Side-chain swaps in a nanobody against a DUF4911 protein

A site where a β-strand runs beside a helix poses a mixed chemical problem: a binder must cover nonpolar side chains while accommodating nearby charges and backbone groups that need hydrogen bonds. The target here was such a site on a DUF4911 domain-containing protein from Leptotrichiaceae. All structures were predicted, and every binding outcome was computed from them rather than measured.

Target sequence: MIDYEYIIKIDRKDIDIMNKITEAYEGIGNIRTLSASEGLVKILTNKYFLNDVDLMLEKIRKVFKINVEVLSIKKWEGEI

Starting nanobody: QVQLVETGGGLVQPGGSLRLSCTASGFDIEEYYLRWVRQAPGKGLEWLSGIFPFSGRTTYADSVKGRFTISRDNAKNTLYLQMNSLQPDDTAVYFCAASLRGGSSFGDLNAPMDYWGQGTQVTVSS

The two are predicted to dock like this:
């Protein structure tokens, strides 16, 4: 199964709310904090939810005024 | 060896159509945020349209929505811009650009792109 990994930079103060927002979008992706001090999180998803993740991130930027910078999107082949 | 090459520009009458192509070599365009940008004579850069990596979701500037269509052919490693209902104001050099980073929005052209094409001239004149 091919999964996709978003690597995302946000302000450190926004990590908790970012995690909560992503979890409220039940089932589109799994969010994990990589570095709280650097503001790095990742979201793992699959091909069926790629568009939903893109839309969620856009809403987070526009509605919640969180500065979300996607650093990369990569195909993930089984390592976490 | 990495490059983007635009083709398809030219002279067209008002109301006409053109399709621009942007072929990449040295990298897989599916993995990148892809954009069409133009620069009219004496003006700055204007973002027109973009495609998200993998999902292929498309976005458009209000100025071209309904007239221009962006698309991507991953098998040919080529980005397209179909331009309809062209008017003299659309006269510009058109560029494609690719970035691994999404930035804060597609319209933020101050964020660095990884690759730019050389540009192709589109002239709309009667």
């Amino acid at each position: 199964m091919i999964d996709y990994e978003y690597i995302i930079k946000i302000d450190r103060k926004d990590i908790d709310i970012m995690n909560k927002i992503t979890e409220a979008y039940e089932g589109i992706g799994n969010i994990r904090t990589l570095s709280a001090s650097e503001g790095l999180v990742k979201i793992l998803t699959n091909k069926y939810f790629l568009n939903d993740v893109d839309l969620m991130l856009e809403k987070i930027r526009k509605v919640f005024k969180i500065n979300v910078e996607v650093l990369s999107i990569k195909k993930w082949e089984g390592e976490i | 060896q990495v490059q983007l090459v635009e083709t398809g520009g030219g002279l067209v009458q008002p109301g006409g159509s053109l399709r621009l192509s942007c072929t990449a070599s040295g990298f897989d365009i599916e993995e990148y945020y892809l954009r069409w940008v133009r620069q009219a004579p004496g003006k700055g850069l204007e973002w027109l349209s973009g495609i998200f990596p993998f999902s292929g979701r498309t976005t458009y500037a209000d100025s071209v929505k309904g007239r221009f269509t962006i698309s991507r052919d991953n098998a040919k490693n080529t980005l397209y811009l179909q331009m309809n209902s062209l008017q003299p104001d659309d006269t510009a050099v058109y560029f494609c650009a690719a970035s691994l980073r999404g930035g804060s929005s597609f319209g933020d052209l101050n964020a660095p792109m990884d690759y730019w094409g050389q540009g192709t001239q589109v002239t709309v004149s009667s």

Residues are numbered sequentially along each chain, not by an antibody scheme. In the starting model, the nanobody's CDR2 spanned both parts of the site: F52, S55 and R57 lay against the helix, and P53 and F54 against the strands. Y33 of CDR1 and R101 of CDR3 also met the strands, while G102 made a backbone-to-backbone hydrogen bond with target V70. Each variant was a single swap in the best design so far and was compared with it.

1. F54L replaced a CDR2 ring that rested on target Y4, I73 and K75. The swap was predicted to weaken binding and was set aside. The variant could not be placed reliably on the target, but leucine probably covered this patch less well than a broad, flat ring.

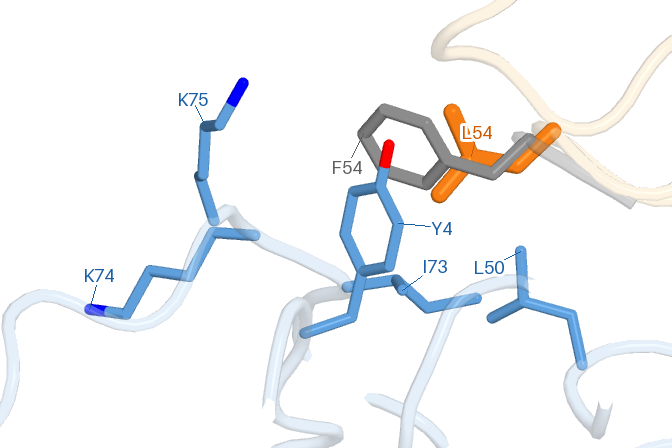
F54L near target Y4, I73 and K75, with the old side chain in gray, the new one in orange and target residues in blue. Here and below, any dashes link polar atoms that lie close in one sampled model; the discussion ignores those that don't recur across predictions.

2. L100R put a charge in CDR3, where leucine only grazed target L71 and S72. Computed binding stayed about the same, and leucine was retained. Arginine brushed the same two residues and target I73, apparently too lightly to matter.

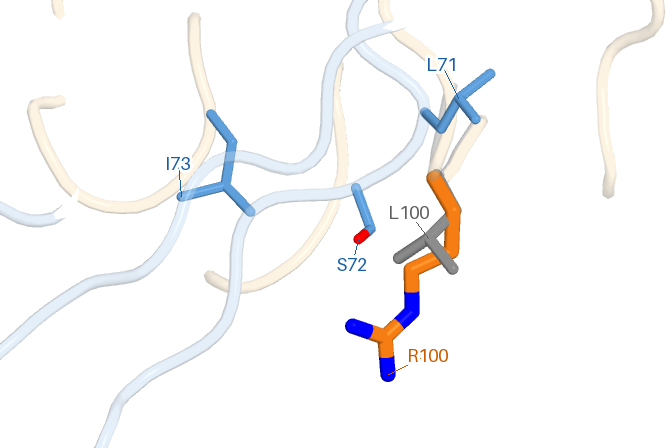
L100R beside target L71, S72 and I73.

3. L100I exchanged that leucine, at the fringe of target L71 and S72, for its isomer. Computed binding went up, and this became the best design so far. Isoleucine settled against target S72, suggesting that branching nearer the backbone fitted this spot more closely.

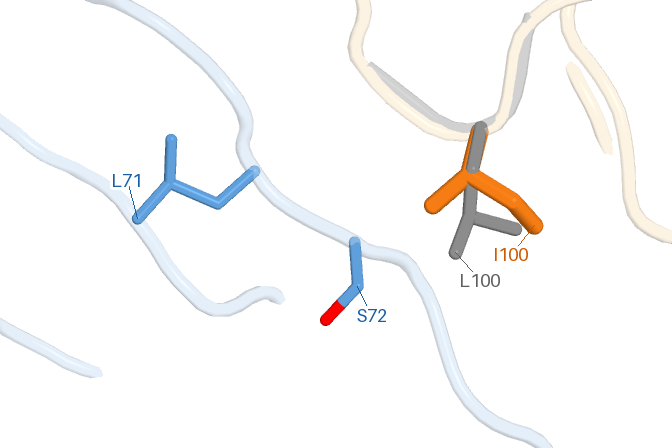
L100I beside target L71 and S72.

4. S55T added a methyl group to a CDR2 serine that touched target L50 and hydrogen-bonded to target D54. The calculation strongly disfavored it, and serine stayed. No dependable binding arrangement emerged. Since threonine also has a hydroxyl, its extra bulk or different backbone preferences were the likelier problem.

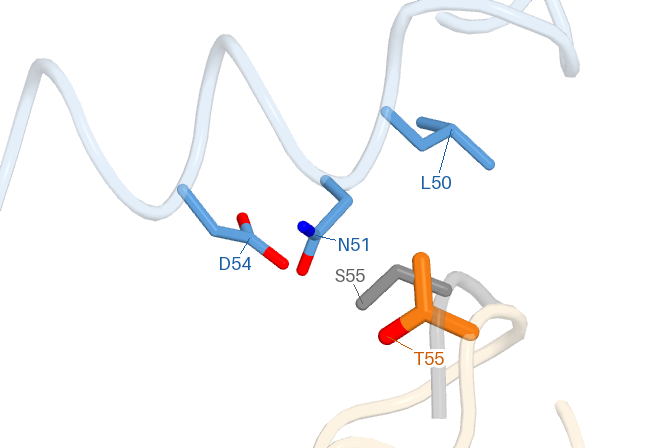
S55T with target L50, N51 and D54.

5. P53E placed an acid in CDR2, where proline lay against target I73. It was predicted to destabilize the complex greatly and was dropped. The model was too uncertain to assign new contacts. Glutamate may have removed proline's restraint on the loop while bringing charge to a nonpolar contact.

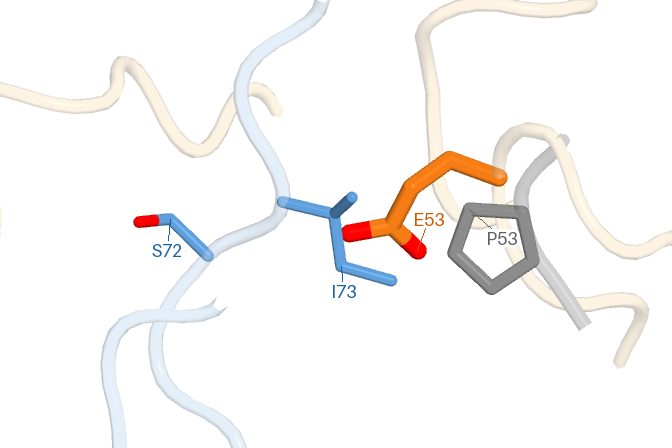
P53E next to target S72 and I73.

6. S104Y enlarged a CDR3 residue that scarcely reached target R61, N67 and V68. The swap was predicted to be neutral and was not carried forward. Tyrosine lay across target N67, V68 and E69 and made a backbone hydrogen bond to target R61. The contacts did not explain why these additions brought no benefit.

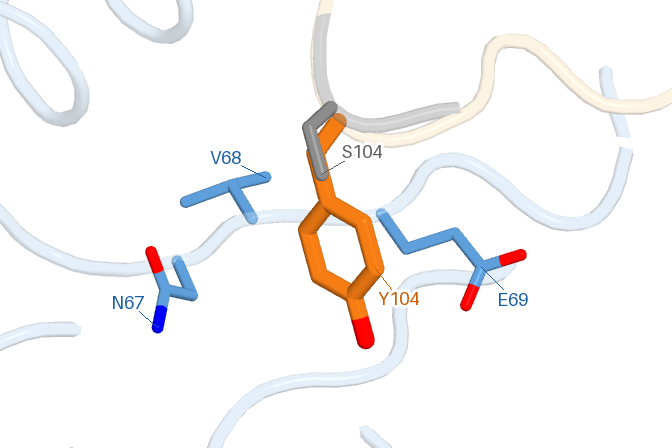
S104Y with target N67, V68 and E69.

7. R101L removed the charge from a CDR3 residue that, in the best design so far, leaned on target L71. Computed binding fell sharply, so arginine remained. The variant had no trustworthy placement. Although leucine might seem a natural partner for target L71, this position near target E69 may need a polar group.

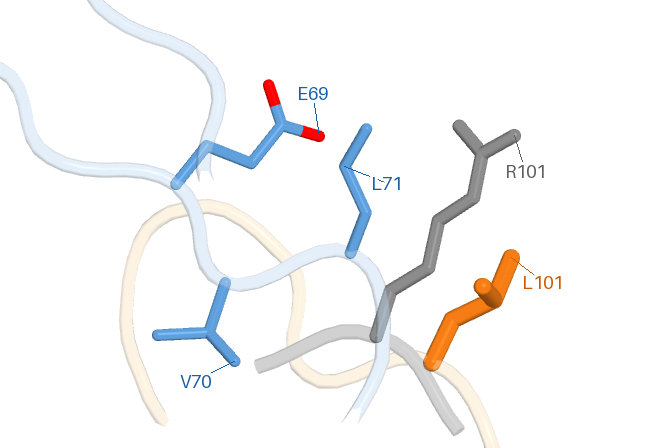
R101L near target E69, V70 and L71.

8. S55R substituted a long, positive side chain for the serine that met target L50 and D54. It was predicted to weaken binding severely and was discarded. No convincing complex was modelled. Arginine could in principle pair with the aspartate, but probably lacked the room.

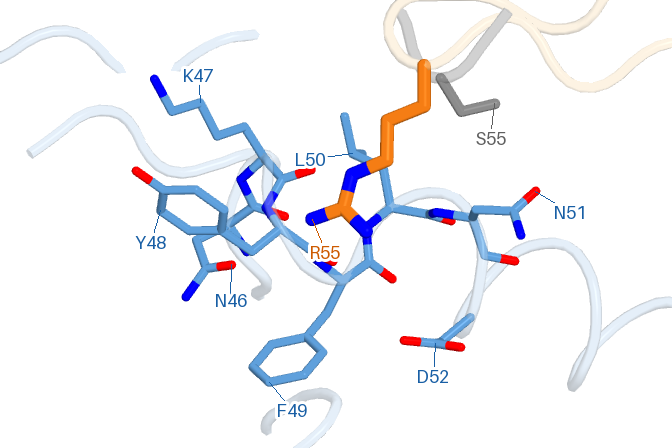
S55R laid onto the earlier design's pose, near target K47, Y48, L50 and N51.

9. P53M offered a flexible, nonpolar chain in place of the proline on target I73. The calculation heavily disfavored the swap, and proline was kept. The binding geometry was unresolved. Because methionine is uncharged, charge alone was unlikely to explain the earlier glutamate result.

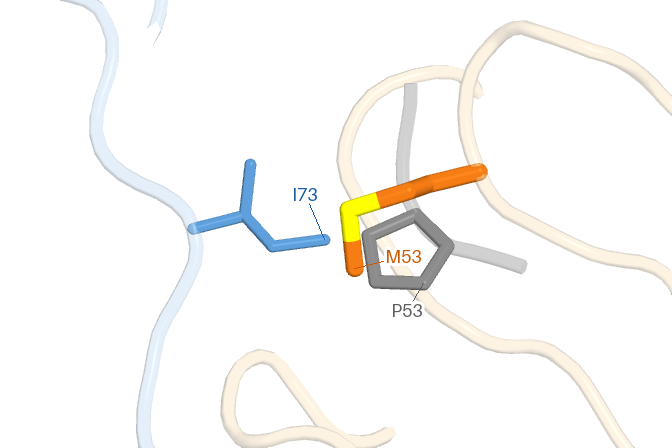
P53M beside target I73.

10. S55L made the serine beside target L50 and D54 larger and hydrophobic. Computed binding dropped steeply, leaving the best design so far unchanged. New contacts could not be read with confidence, but leucine added bulk and had no way to hydrogen-bond to target D54 through its side chain. Both may have cost it.

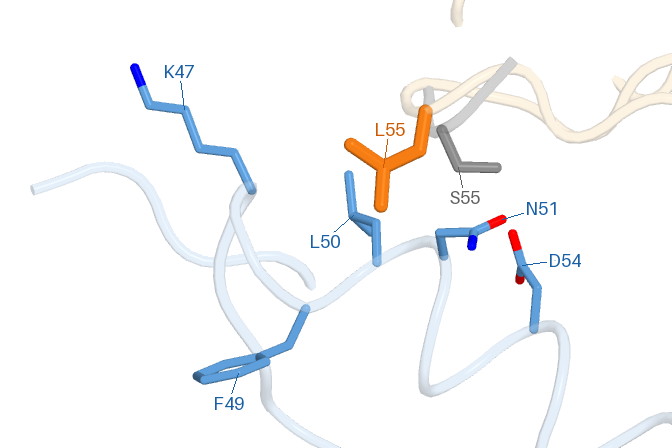
S55L superimposed on the earlier design's pose, with target L50, N51 and D54.

11. I100N introduced an amide where isoleucine sat against target S72. It was predicted to be deleterious, and isoleucine stayed. The nanobody's position on the target became uncertain. Since arginine had matched leucine here, a polar group seemed tolerable, and asparagine may simply have offered too little hydrocarbon surface.

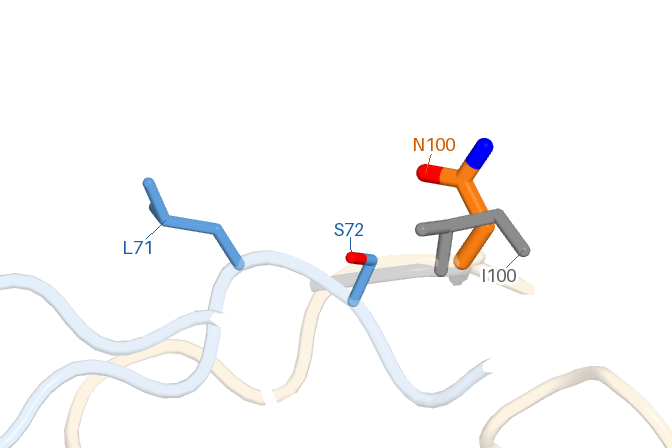
I100N next to target L71 and S72.

12. P53Y put an aromatic side chain in place of the proline touching target I73. The swap was predicted to be strongly destabilizing and was rejected. It gave no reliable model of the interface. Crowding was possible, but loss of proline's loop restraint would also account for the glutamate and methionine results.

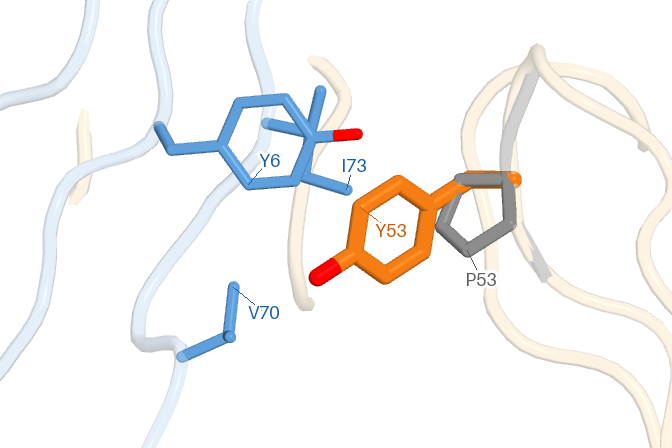
P53Y laid onto the earlier design's pose, near target Y6, V70 and I73.

13. R57Y replaced a CDR2 arginine that lay on target L55 and formed a salt bridge with target E58. Computed binding was essentially unchanged, and arginine was retained. Tyrosine contacted both residues, and binder F52 gained contact with target E58, while binder I100 lost its packing against target S72. The gains may have roughly offset the losses, including that of the salt bridge.

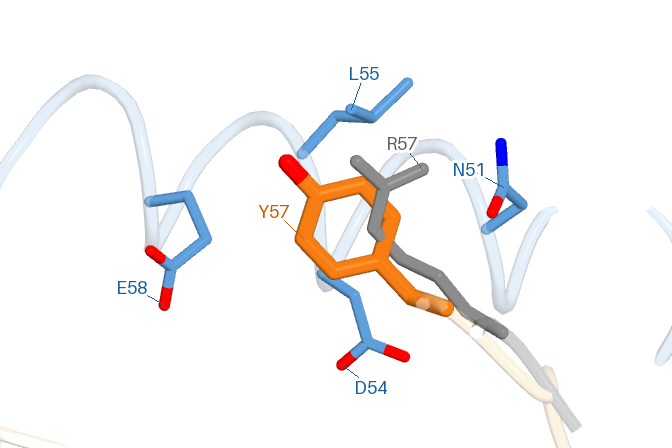
R57Y with target N51, D54, L55 and E58.

14. Y33F removed the hydroxyl from the CDR1 ring covering target V70 and I73. It was predicted to strengthen binding and joined L100I in the best design so far. Phenylalanine kept both contacts. Elsewhere, binder F54 reached target K74, and the backbone of binder G103 gained hydrogen bonds to target R61 and to the backbone of target V70. Losing the hydroxyl may have let the neighboring loops seat more closely.

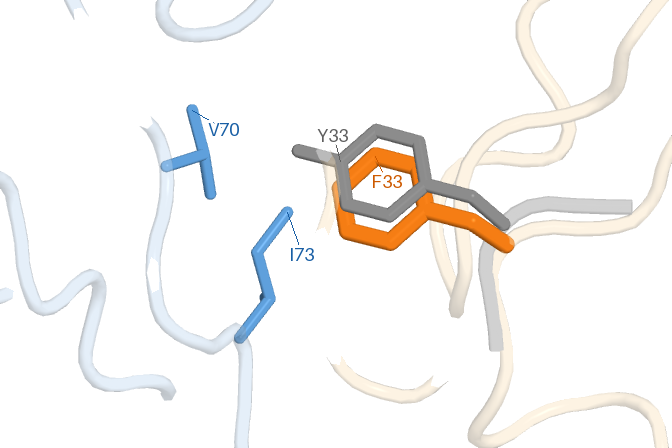
Y33F against target V70 and I73.

15. P53W installed the largest side chain where proline met target I73. Computed binding went far down, and the swap was not kept. Again the complex could not be modelled with confidence, consistent with a need for proline's compact, constrained shape.

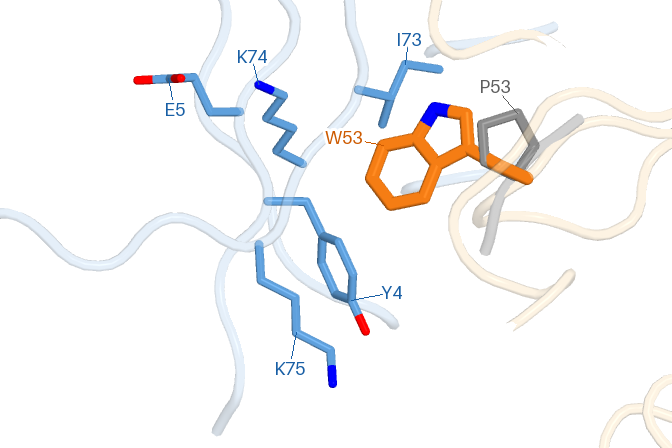
P53W overlaid on the earlier design's pose, near target Y4, I73, K74 and K75.

16. R101T shortened an arginine that now both touched target L71 and formed a salt bridge with target E69. The calculation showed no clear preference, so arginine stayed. Threonine kept the L71 contact without the salt bridge, suggesting that the charge pair contributed little overall.

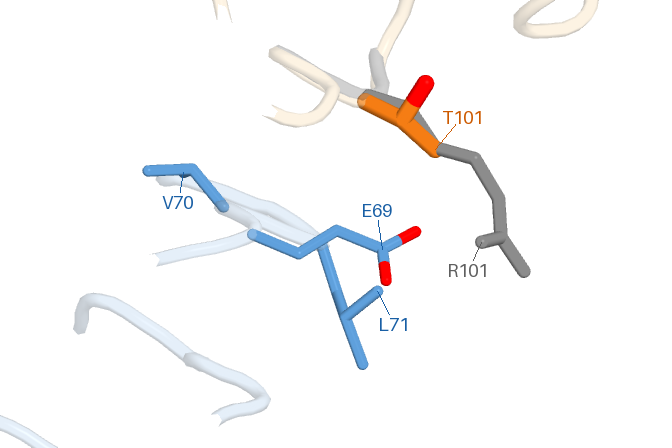
R101T near target E69, V70 and L71.

17. S55R was tried again, now alongside F33, with the serine still touching target L50 and hydrogen-bonding to target D54. It was predicted to be highly deleterious and was dropped. The placement was once more unreliable, so the CDR1 swap had apparently made no room here.

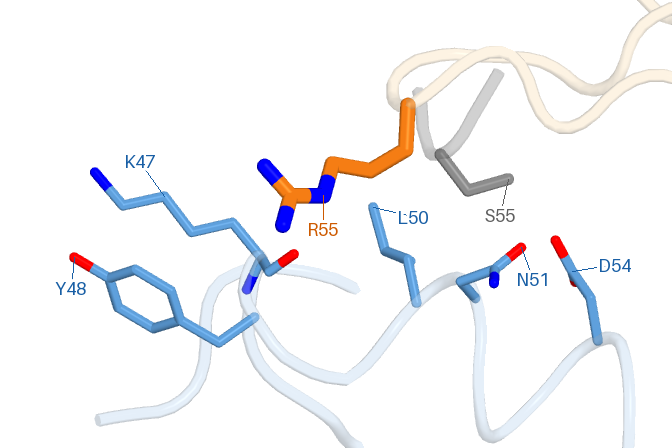
S55R with target K47, Y48, L50, N51 and D54.

18. R101N put a short amide in place of the arginine engaging target E69 and L71. The swap was favored by the calculation and was kept. Asparagine held the L71 contact and gave up the salt bridge. A compact polar group may be less costly to fix in place than arginine, though the contacts did not explain its advantage over threonine.

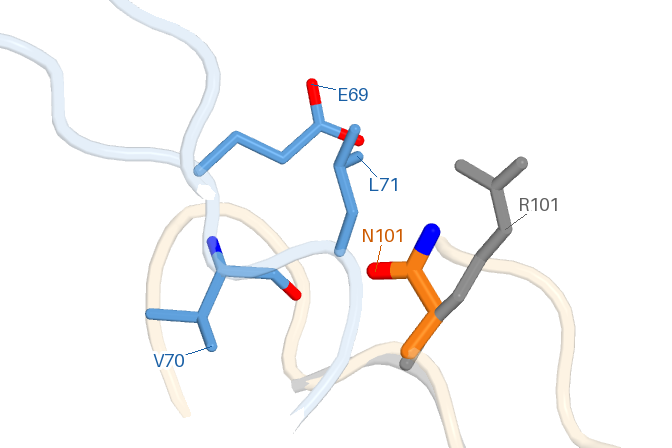
R101N beside target E69, V70 and L71.

The best design overall carried Y33F, L100I and R101N. Its computed binding was far better than that of the start, and its interface was predicted with moderate confidence.

Final nanobody: QVQLVETGGGLVQPGGSLRLSCTASGFDIEEYFLRWVRQAPGKGLEWLSGIFPFSGRTTYADSVKGRFTISRDNAKNTLYLQMNSLQPDDTAVYFCAASINGGSSFGDLNAPMDYWGQGTQVTVSS

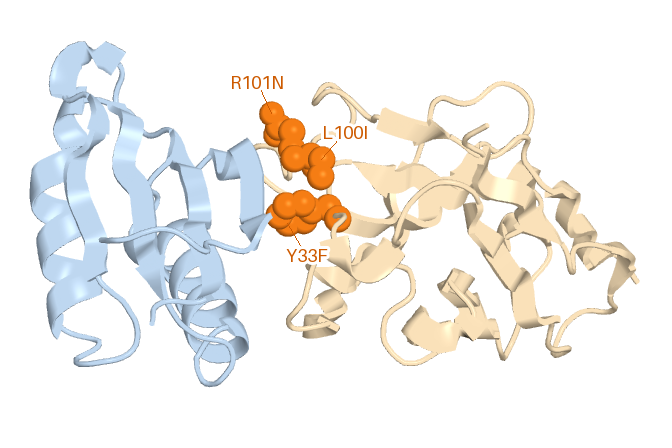
The whole final complex, with the target in pale blue, the binder in pale orange and the side chains changed by Y33F, L100I and R101N as orange spheres.

Against this target, the predictions favor nonpolar cover for the strands. Phenylalanine is preferred to tyrosine at binder position 33, over target V70 and I73, and to leucine at binder position 54, over target Y4 and I73 to K75. In CDR3 they favor isoleucine at 100 against target S72 and a polar residue at 101 against target L71, with asparagine the best of those tried. Binder G102 and G103, which were never varied, supply backbone hydrogen bonds to target V70.

On the helix, the predictions favor a small serine at binder position 55, hydrogen-bonded to target D54, with binder F52 packed nearby and either arginine or tyrosine at 57. Neither salt bridge appears essential, and extra contacts at binder position 104 bring no computed gain. The swaps most strongly disfavored, and so the ones to avoid, are replacing binder P53, enlarging binder S55 and putting leucine at 101.